# Design review: a nanobody against bacterial arsenate reductase

Target, arsenate reductase (glutaredoxin): MTRIVLYHNPRCSKSRRALELLREGGYDIQVREYLKEPLSQGELEILIQKLGIVPNKLIRTTEVIFKKLEIGNVQDLSKERCVELLVEHPELLERPILETEEKACVGRPPELILDILG

Starting nanobody (VHH): EVQLQASGGGLVQAGGSLRLSCAASGSEGRKLIMAWYRQSPGKERELVAKSFKSYRYLADSVKGRFTISNDAAKNTVDLQMNSLKPEDTAVYYCNALDVTGGFLYDLLEEVWGQGTQVTVSS

The two are predicted to dock like this:
């Protein structure tokens, strides 16, 4: 059975809405609260590959920790540096993210997760 | 450019039915989240129904009485309103959110149709 993973933050309204959509659709999902169980480097690299986006787009620049790091232009960061930051500071990860066996997407707006489910 | 044309409003007695239709033009090749909102006098606009792919949403106040459906051949989204109550009296608005670009387009374009009056008399 293909496993569907939702990378979830319960304090985020868009993340809660994405979870609701999946449950209403009857999908058998694994909920990963990434703030409690952070993604490893390997997990992030696989997820980024499935997302097919520039990794710096996954970094939430509005977070207090991002500003304190004084990174400047996030667009100048290498993939390796983005992964390193997301491992060290999980709160920087954009959410929600839906991952299937073959694809992933950022659910903003939440309904976008339905596009990869088919 | 996506444009929305709403139709089907009017006057009906309580317990009656109406069917609202929203036609989207300029929408070829686009992914649209379609919705119906309504606004009663003195109240804020509220979401009534939403549709995207196979997903359908209905607000609690209309569940069991309203249904939302889409016709891909006609490129329309319809709101079937049954068992109408005076409380359903409002201006109804069709809405589309263009999500074709996915997440990378944070400034998603939202389009509103002109309102159509629904009046339910007792």
């Amino acid at each position: 059975m293909t496993r569907i993973v939702l990378y979830h933050n319960p304090r985020c309204s868009k993340s809660r809405r994405a979870l609701e959509l999946l449950r209403e659709g009857g999908y058998d999902i694994q909920v990963r609260e990434y703030l409690k169980e952070p993604l490893s480097q390997g997990e992030l690299e696989i997820l980024i590959q499935k997302l097919g986006i520039v990794p710096n787009k996954l970094i939430r620049t509005t977070e207090v920790i991002f500003k304190k790091l004084e990174i400047g232009n996030v667009q100048d960061l290498s993939k390796e540096r983005c992964v390193e930051l997301l491992v060290e500071h999980p709160e920087l990860l954009e959410r929600p993210i839906l991952e299937t066996e073959e694809k992933a997407c950022v659910g903003r707006p939440p309904e976008l997760i339905l596009d990869i489910l088919g | 450019e996506v444009q929305l044309q709403a139709s089907g409003g009017g006057l009906v007695q309580a317990g009656g039915s109406l069917r609202l239709s929203c036609a989207a033009s300029g929408s070829e090749g686009r992914k649209l989240i379609m919705a119906w909102y309504r606004q009663s006098p003195g109240k804020e606009r509220e979401l009534v129904a939403k549709s995207f792919k196979s997903y359908r949403y209905l607000a609690d106040s209309v569940k069991g009485r309203f249904t939302i459906s889409n016709d891909a051949a006609k490129n329309t989204v319809d709101l079937q309103m049954n068992s109408l109550k005076p409380e359903d009296t409002a201006v109804y608005y069709c809405n589309a959110l263009d999500v074709t670009g996915g997440f990378l387009y944070d400034l998603l374009e939202e389009v509103w149709g002109q309102g159509t009056q629904v009046t339910v008399s007792s």

The site on the target combines helical residues L21, E24, K57, E111, L112, L114 and D115 with strand residue V106 and loop residues I53, E94, R108 and P109. In the starting design, the binder's CDR1 and CDR2 face the acidic pair E111 and D115 and the leucines beside them, while CDR3 lays hydrophobic side chains across the surface from target P109 to I53. Numbering is sequential along each chain and follows no antibody scheme.

All structures and binding effects described here are computed, and none is measured. Each step is made on the current lead, the best design up to that point, and is compared with it.

## CDR2 aromatics and the CDR3 loop

Step 1, Y55->M/G102->F, ranks lower than the starting design. Binder Y55 lies against target L21 and L114 and hydrogen-bonds to R17, while binder G102 only grazes target L112. The variant cannot be placed reliably, so its contacts are unknown. Losing the tyrosine ring and hydroxyl could be responsible, as could adding bulk at the glycine.

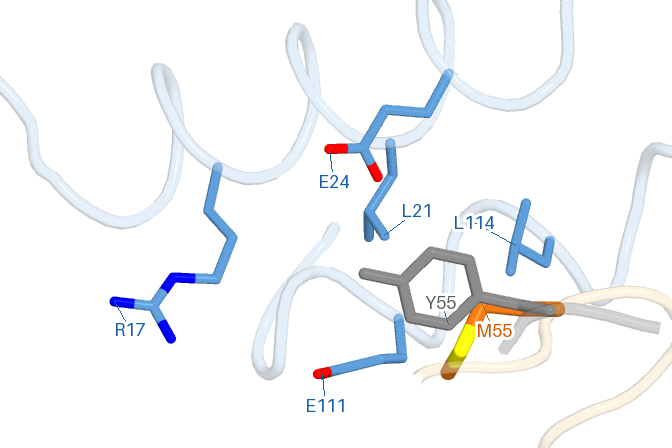
Binder Y55->M near target R17, L21 and L114, with the old side chain in gray, the new one in orange and target residues in blue. Only one of the repeated predictions is pictured each time, with dashes for its possible hydrogen bonds; a bond that most other predictions lack is treated as absent in the text.

Step 2 makes F103->L/E109->N in CDR3 and is predicted to impair binding. Binder F103 rests against target I53, K57, E94, V106 and R108, whereas binder E109 has no lasting partner. No dependable model of the new complex emerges. The smaller side chain at 103 is the likelier cause, though this step cannot separate the mutations.

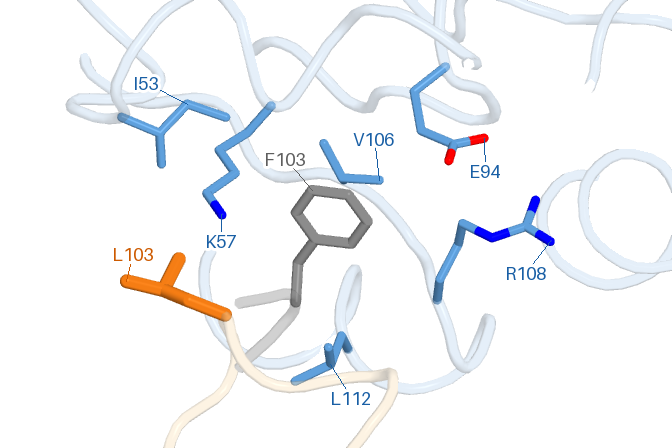
Binder F103->L, laid onto the earlier design's pose, among target I53, K57, E94, V106 and R108.

With Y55->N/L104->W in step 3, predicted affinity falls. The current lead uses Y55 to cover target L21 and L114, and L104 to contact target I53 and K57; the variant's arrangement is uncertain. Asparagine may be too short and polar for the leucines, or tryptophan too large for its place.

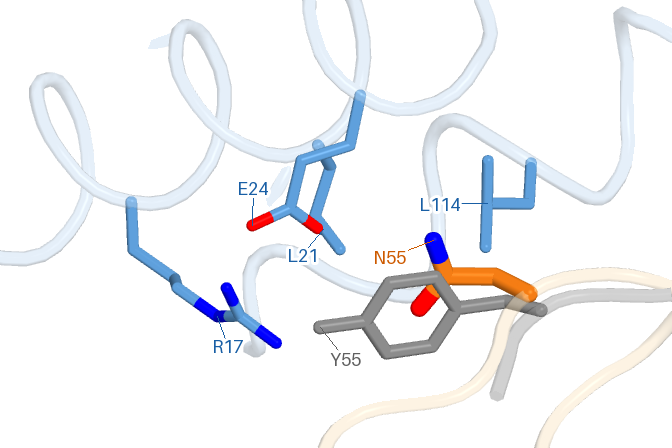
Binder Y55->N beside target R17, L21, E24 and L114.

Step 4, Y55->G/G102->A, ranks far lower and yields no trustworthy binding geometry. Glycine at 55 removes the whole side chain that meets target R17, L21 and L114, and may loosen CDR2. That could explain the large drop, but alanine may also disturb a CDR3 backbone shape that depends on glycine.

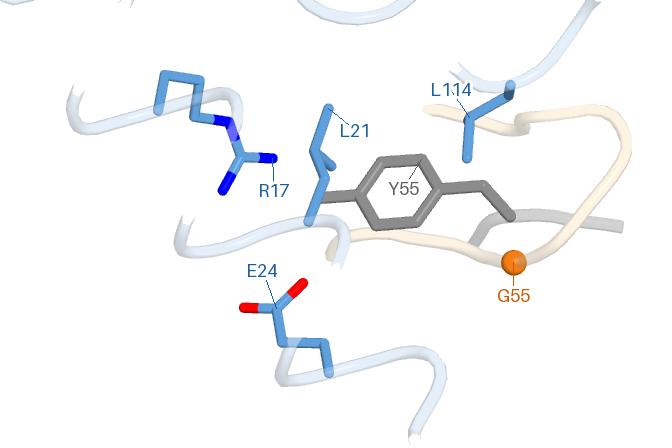
Binder Y55->G, superposed on the earlier design's pose, with target R17, L21 and L114.

In step 5, V99->T/L108->M is predicted to be deleterious. Binder V99 sits against target P109 and L112, and binder L108 just brushes that proline. The new contacts are unresolved. Threonine is shaped like valine but would bring a hydroxyl to a nonpolar patch, a plausible cost that cannot be told apart from any effect of the methionine.

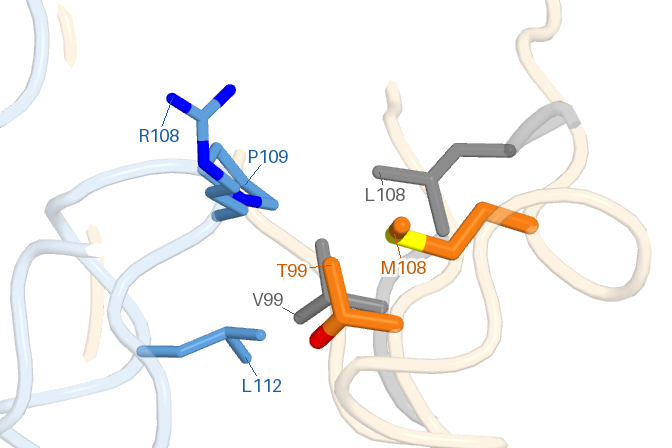
Binder V99->T/L108->M near target R108, P109 and L112.

Step 6 makes F52->L alone, and predicted affinity falls. The ring of binder F52, in CDR2, lies on target E111 and L114. The leucine variant has no well-defined position on the target. Hydrophobic character alone appears insufficient here, perhaps because a branched side chain covers this helix less well than a flat ring.

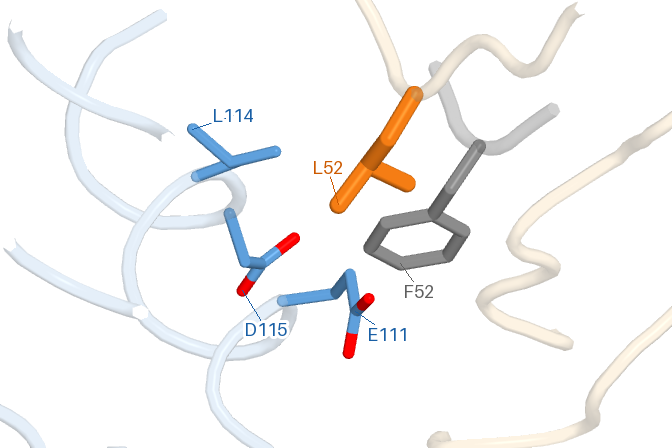
Binder F52->L beside target E111, L114 and D115.

## Around target E111 and the V106 patch

Step 7, I33->V in CDR1, is predicted to be neutral and is not carried forward. Valine touches target E111 as isoleucine does. Nearby contacts shift: binder F52 trades target E111 for D115, and binder K53 exchanges packing against D115 for a hydrogen bond to its backbone. Binder Y55 loses its hydrogen bond to target R17, whose positive charge now lies close to that of binder K50. These changes seem to balance.

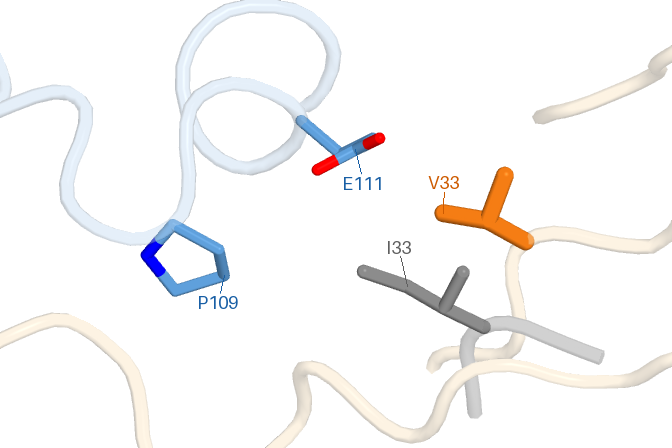
Binder I33->V next to target P109 and E111.

Step 8 applies F103->L by itself and ranks lower. The phenylalanine's broad contact with target I53, K57, E94, V106 and R108 gives way to a complex that cannot be modelled with confidence. This mutation is therefore costly even without its partner from step 2, probably because leucine cannot span the same surface.

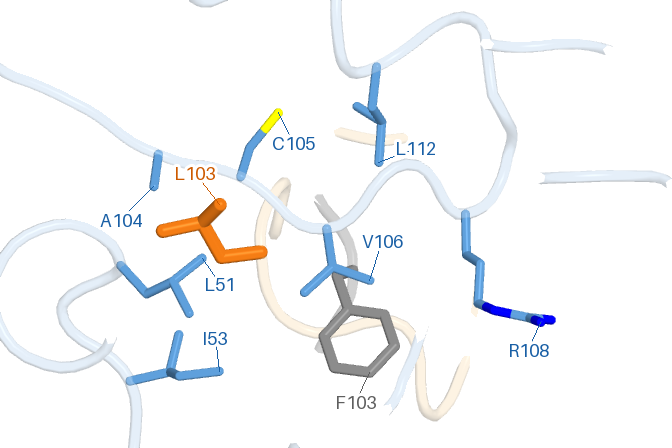
Binder F103->L with target I53, V106, R108 and L112.

G102->V, step 9, is predicted to impair binding. Binder G102 makes only glancing contact with target L112, and the variant's placement is unclear, so contacts do not explain the result. Every variant that replaces this glycine ranks lower, which suggests that CDR3 needs either its small size or its backbone freedom.

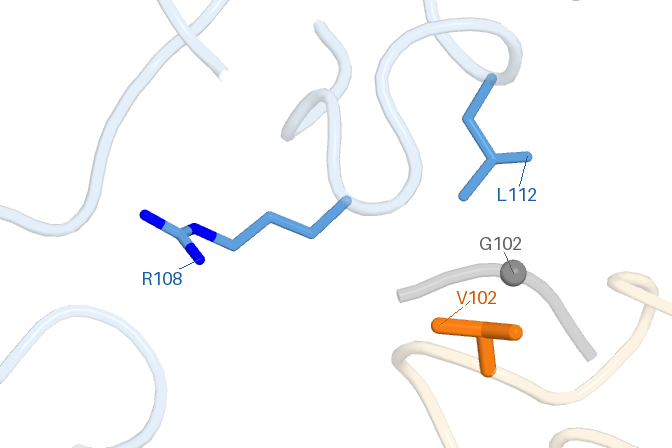
Binder G102->V near target R108 and L112.

After K50->N in step 10, predicted affinity falls. Binder K50, in CDR2, forms a salt bridge with target E111, which the shorter, uncharged asparagine cannot reproduce. Loss of that charge pairing is the natural inference, although there is no reliable structure of the variant to confirm it.

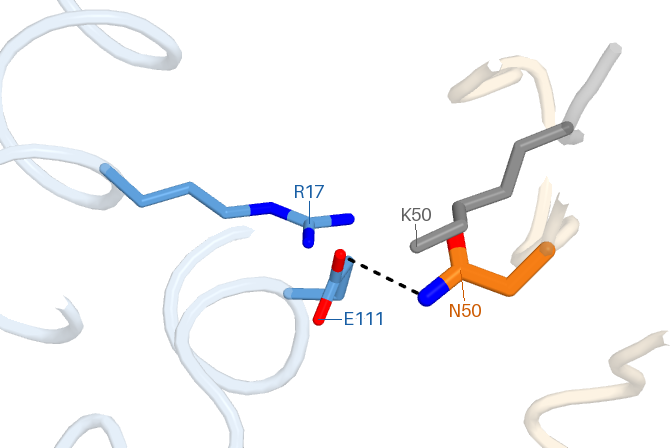
Binder K50->N with target R17 and E111.

Step 11, F103->Y, ranks about level with the current lead, which remains the starting design. The tyrosine stays against target E94, V106 and R108 and adds a hydrogen bond to E94, but gives up target I53 and K57. The polar gain may offset the lost packing. Read alongside step 8, this points to the aromatic ring as the feature that matters.

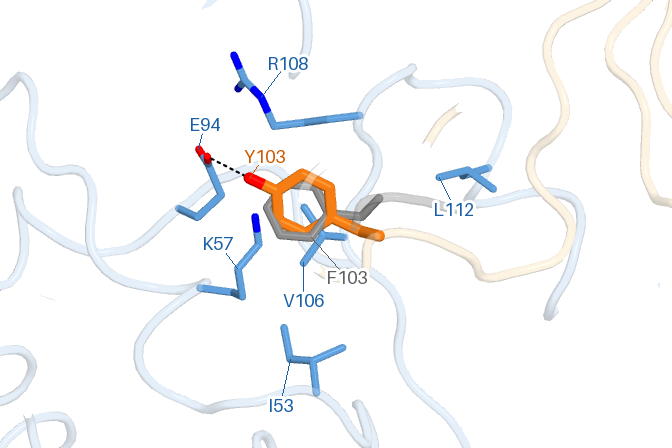
Binder F103->Y among target I53, K57, E94, V106 and R108.

Step 12 combines K53->M/F103->P and is predicted to be deleterious. Methionine removes the charge with which binder K53 pairs with target D115. Proline removes the ring from the patch around target V106 and constrains the CDR3 backbone. With no credible bound model and both changes plausibly costly, the lysine's own contribution stays open.

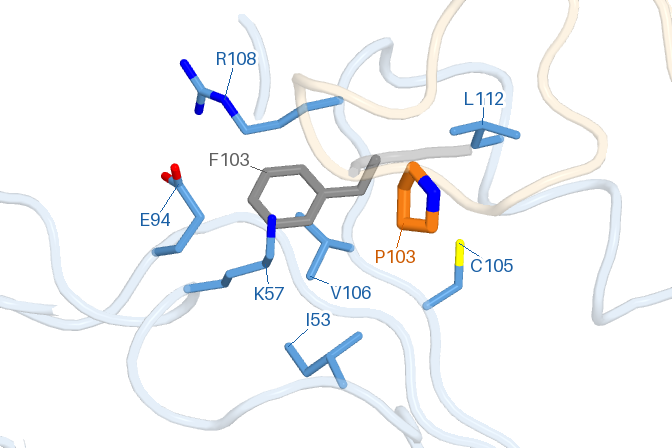
Binder F103->P facing target I53, E94, V106 and R108.

## The D115 helix and the R108 loop

Step 13, F52->Y, is predicted to improve binding and becomes the current lead. The ring still lies on target E111 and L114, and its new hydroxyl hydrogen-bonds to target D115. Binder K53 also gains contact with target L114, while binder K31 stops packing against D115. The benefit probably comes from reaching an acidic partner without giving up the ring's existing contacts.

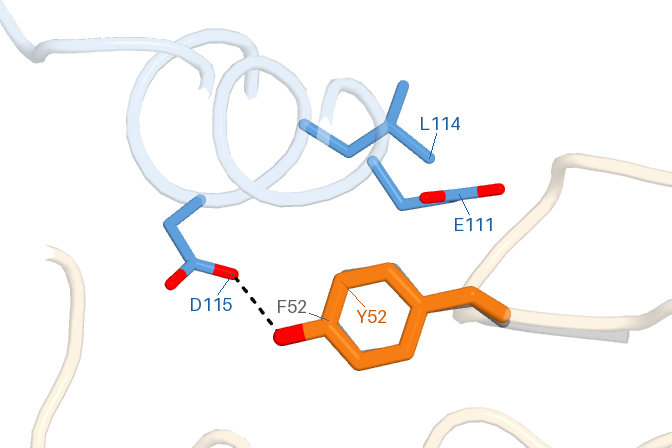
Binder F52->Y beside target E111, L114 and D115.

Step 14 adds Y57->H/L108->Q and ranks far higher, so both mutations join Y52 in the current lead. Binder L108 has no persistent target contact in the preceding design, whereas Q108 hydrogen-bonds to the backbone of target R108. Binder position 57, in CDR2, makes no steady contact as either residue, and binder F103 loses touch with target E94. The glutamine amide may give CDR3 an extra anchor, but histidine could act indirectly, and neither mutation is tested alone.

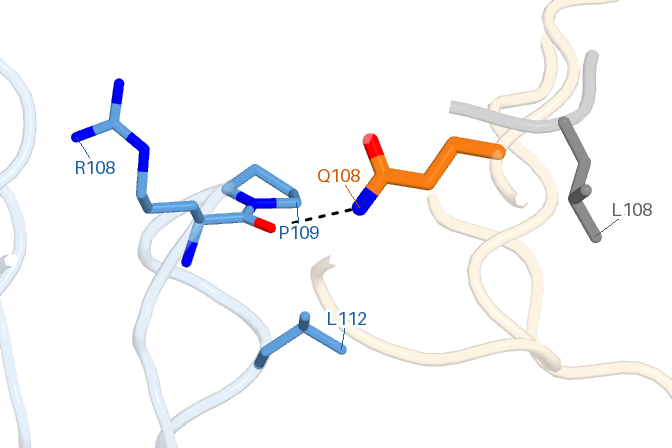
Binder L108->Q near target R108, P109 and L112.

In step 15, Y55->D/F103->Y ranks lower than the current lead. Binder Y55 at this stage contacts target L21, E111 and L114. Aspartate keeps only L21 and puts a negative charge near target E24 and E111. Binder Y103 retains target I53, V106 and R108 and adds E94 and K57, hydrogen-bonding to the former and to the backbone of the latter. Binder K53 loses its packing against target D115. Since F103->Y is neutral in step 11, albeit in an earlier background, repulsion and lost coverage at position 55 are the likelier causes.

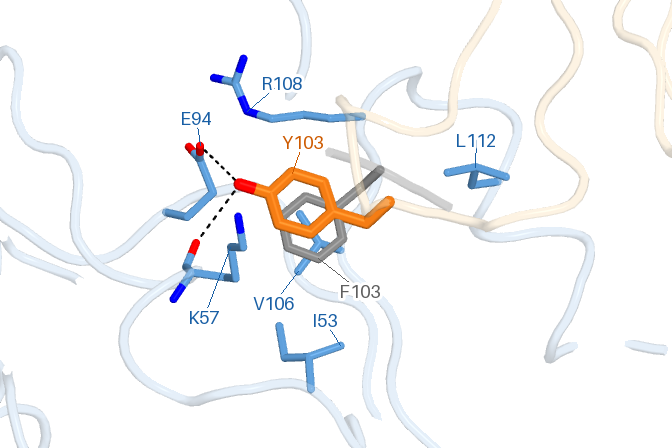
Binder F103->Y with target I53, K57, E94, V106 and R108.

With Y52->W in step 16, predicted affinity falls sharply. Tryptophan still covers target E111 and L114, but hydrogen-bonds to the E111 backbone instead of to D115. Binder I33 loses contact with target E111, and binder K53 with target L114. The larger ring may be pushing its neighbours away from the helix.

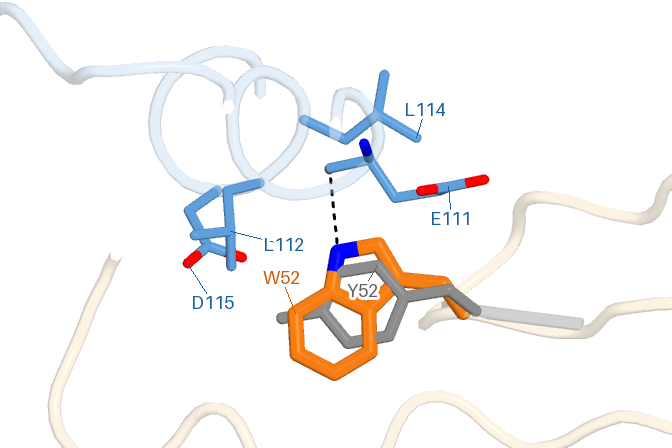
Binder Y52->W beside target E111, L112, L114 and D115.

Step 17, the reversion Y52->F, is predicted to impair binding, so tyrosine stays. Phenylalanine keeps target E111 and L114 but cannot hydrogen-bond to D115. Binder K31 again rests against D115, and binder K53 leaves target L114. This mirrors step 13 and supports a benefit from the hydroxyl in both backgrounds.

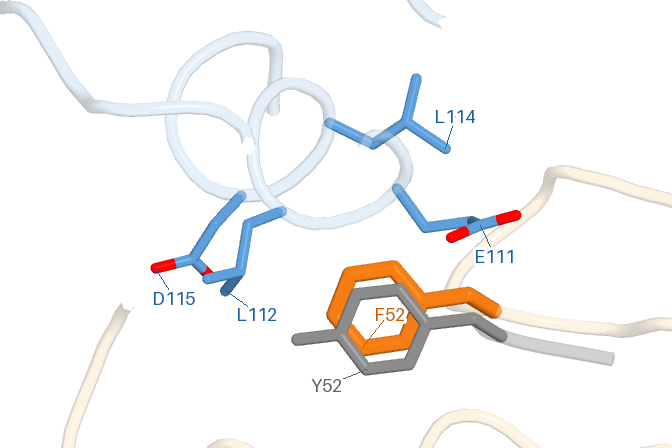
Binder Y52->F with target E111, L112, L114 and D115.

## The interface as a whole

The best design comes from step 14 and carries F52->Y/Y57->H/L108->Q. It ranks far higher than the start, and its interface is predicted with moderate confidence.

Final nanobody: EVQLQASGGGLVQAGGSLRLSCAASGSEGRKLIMAWYRQSPGKERELVAKSYKSYRHLADSVKGRFTISNDAAKNTVDLQMNSLKPEDTAVYYCNALDVTGGFLYDLQEEVWGQGTQVTVSS

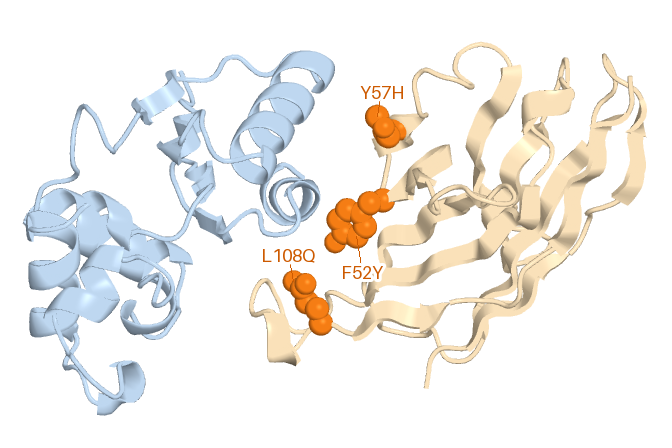
The whole final complex, with the target in pale blue, the binder in pale orange and the side chains from F52->Y/Y57->H/L108->Q as orange spheres.

Along the target's acidic helix, the predictions favor positive charges interleaved with aromatic rings. Binder K50 pairs with target E111, and binder K31 and K53 with target D115, though only K50 is tested alone. At binder position 52, tyrosine is favored over phenylalanine, with leucine and especially tryptophan disfavored. Binder Y55 covers target L21 and L114; every replacement ranks lower, always in company with another mutation, and an acidic residue looks poorly suited there. Binder position 33 accepts isoleucine or valine.

In CDR3, the predictions favor phenylalanine or tyrosine at 103, over target V106 and R108, and glycine at 102. They also favor binder Q108, which reaches the target's loop backbone, kept together with H57 in CDR2. Aliphatic V99 and L104 are worth retaining, on the weaker evidence of paired mutations. The changes to avoid are removing the rings at binder 52, 55 or 103, enlarging 52 beyond tyrosine, adding a side chain at 102 and neutralizing K50.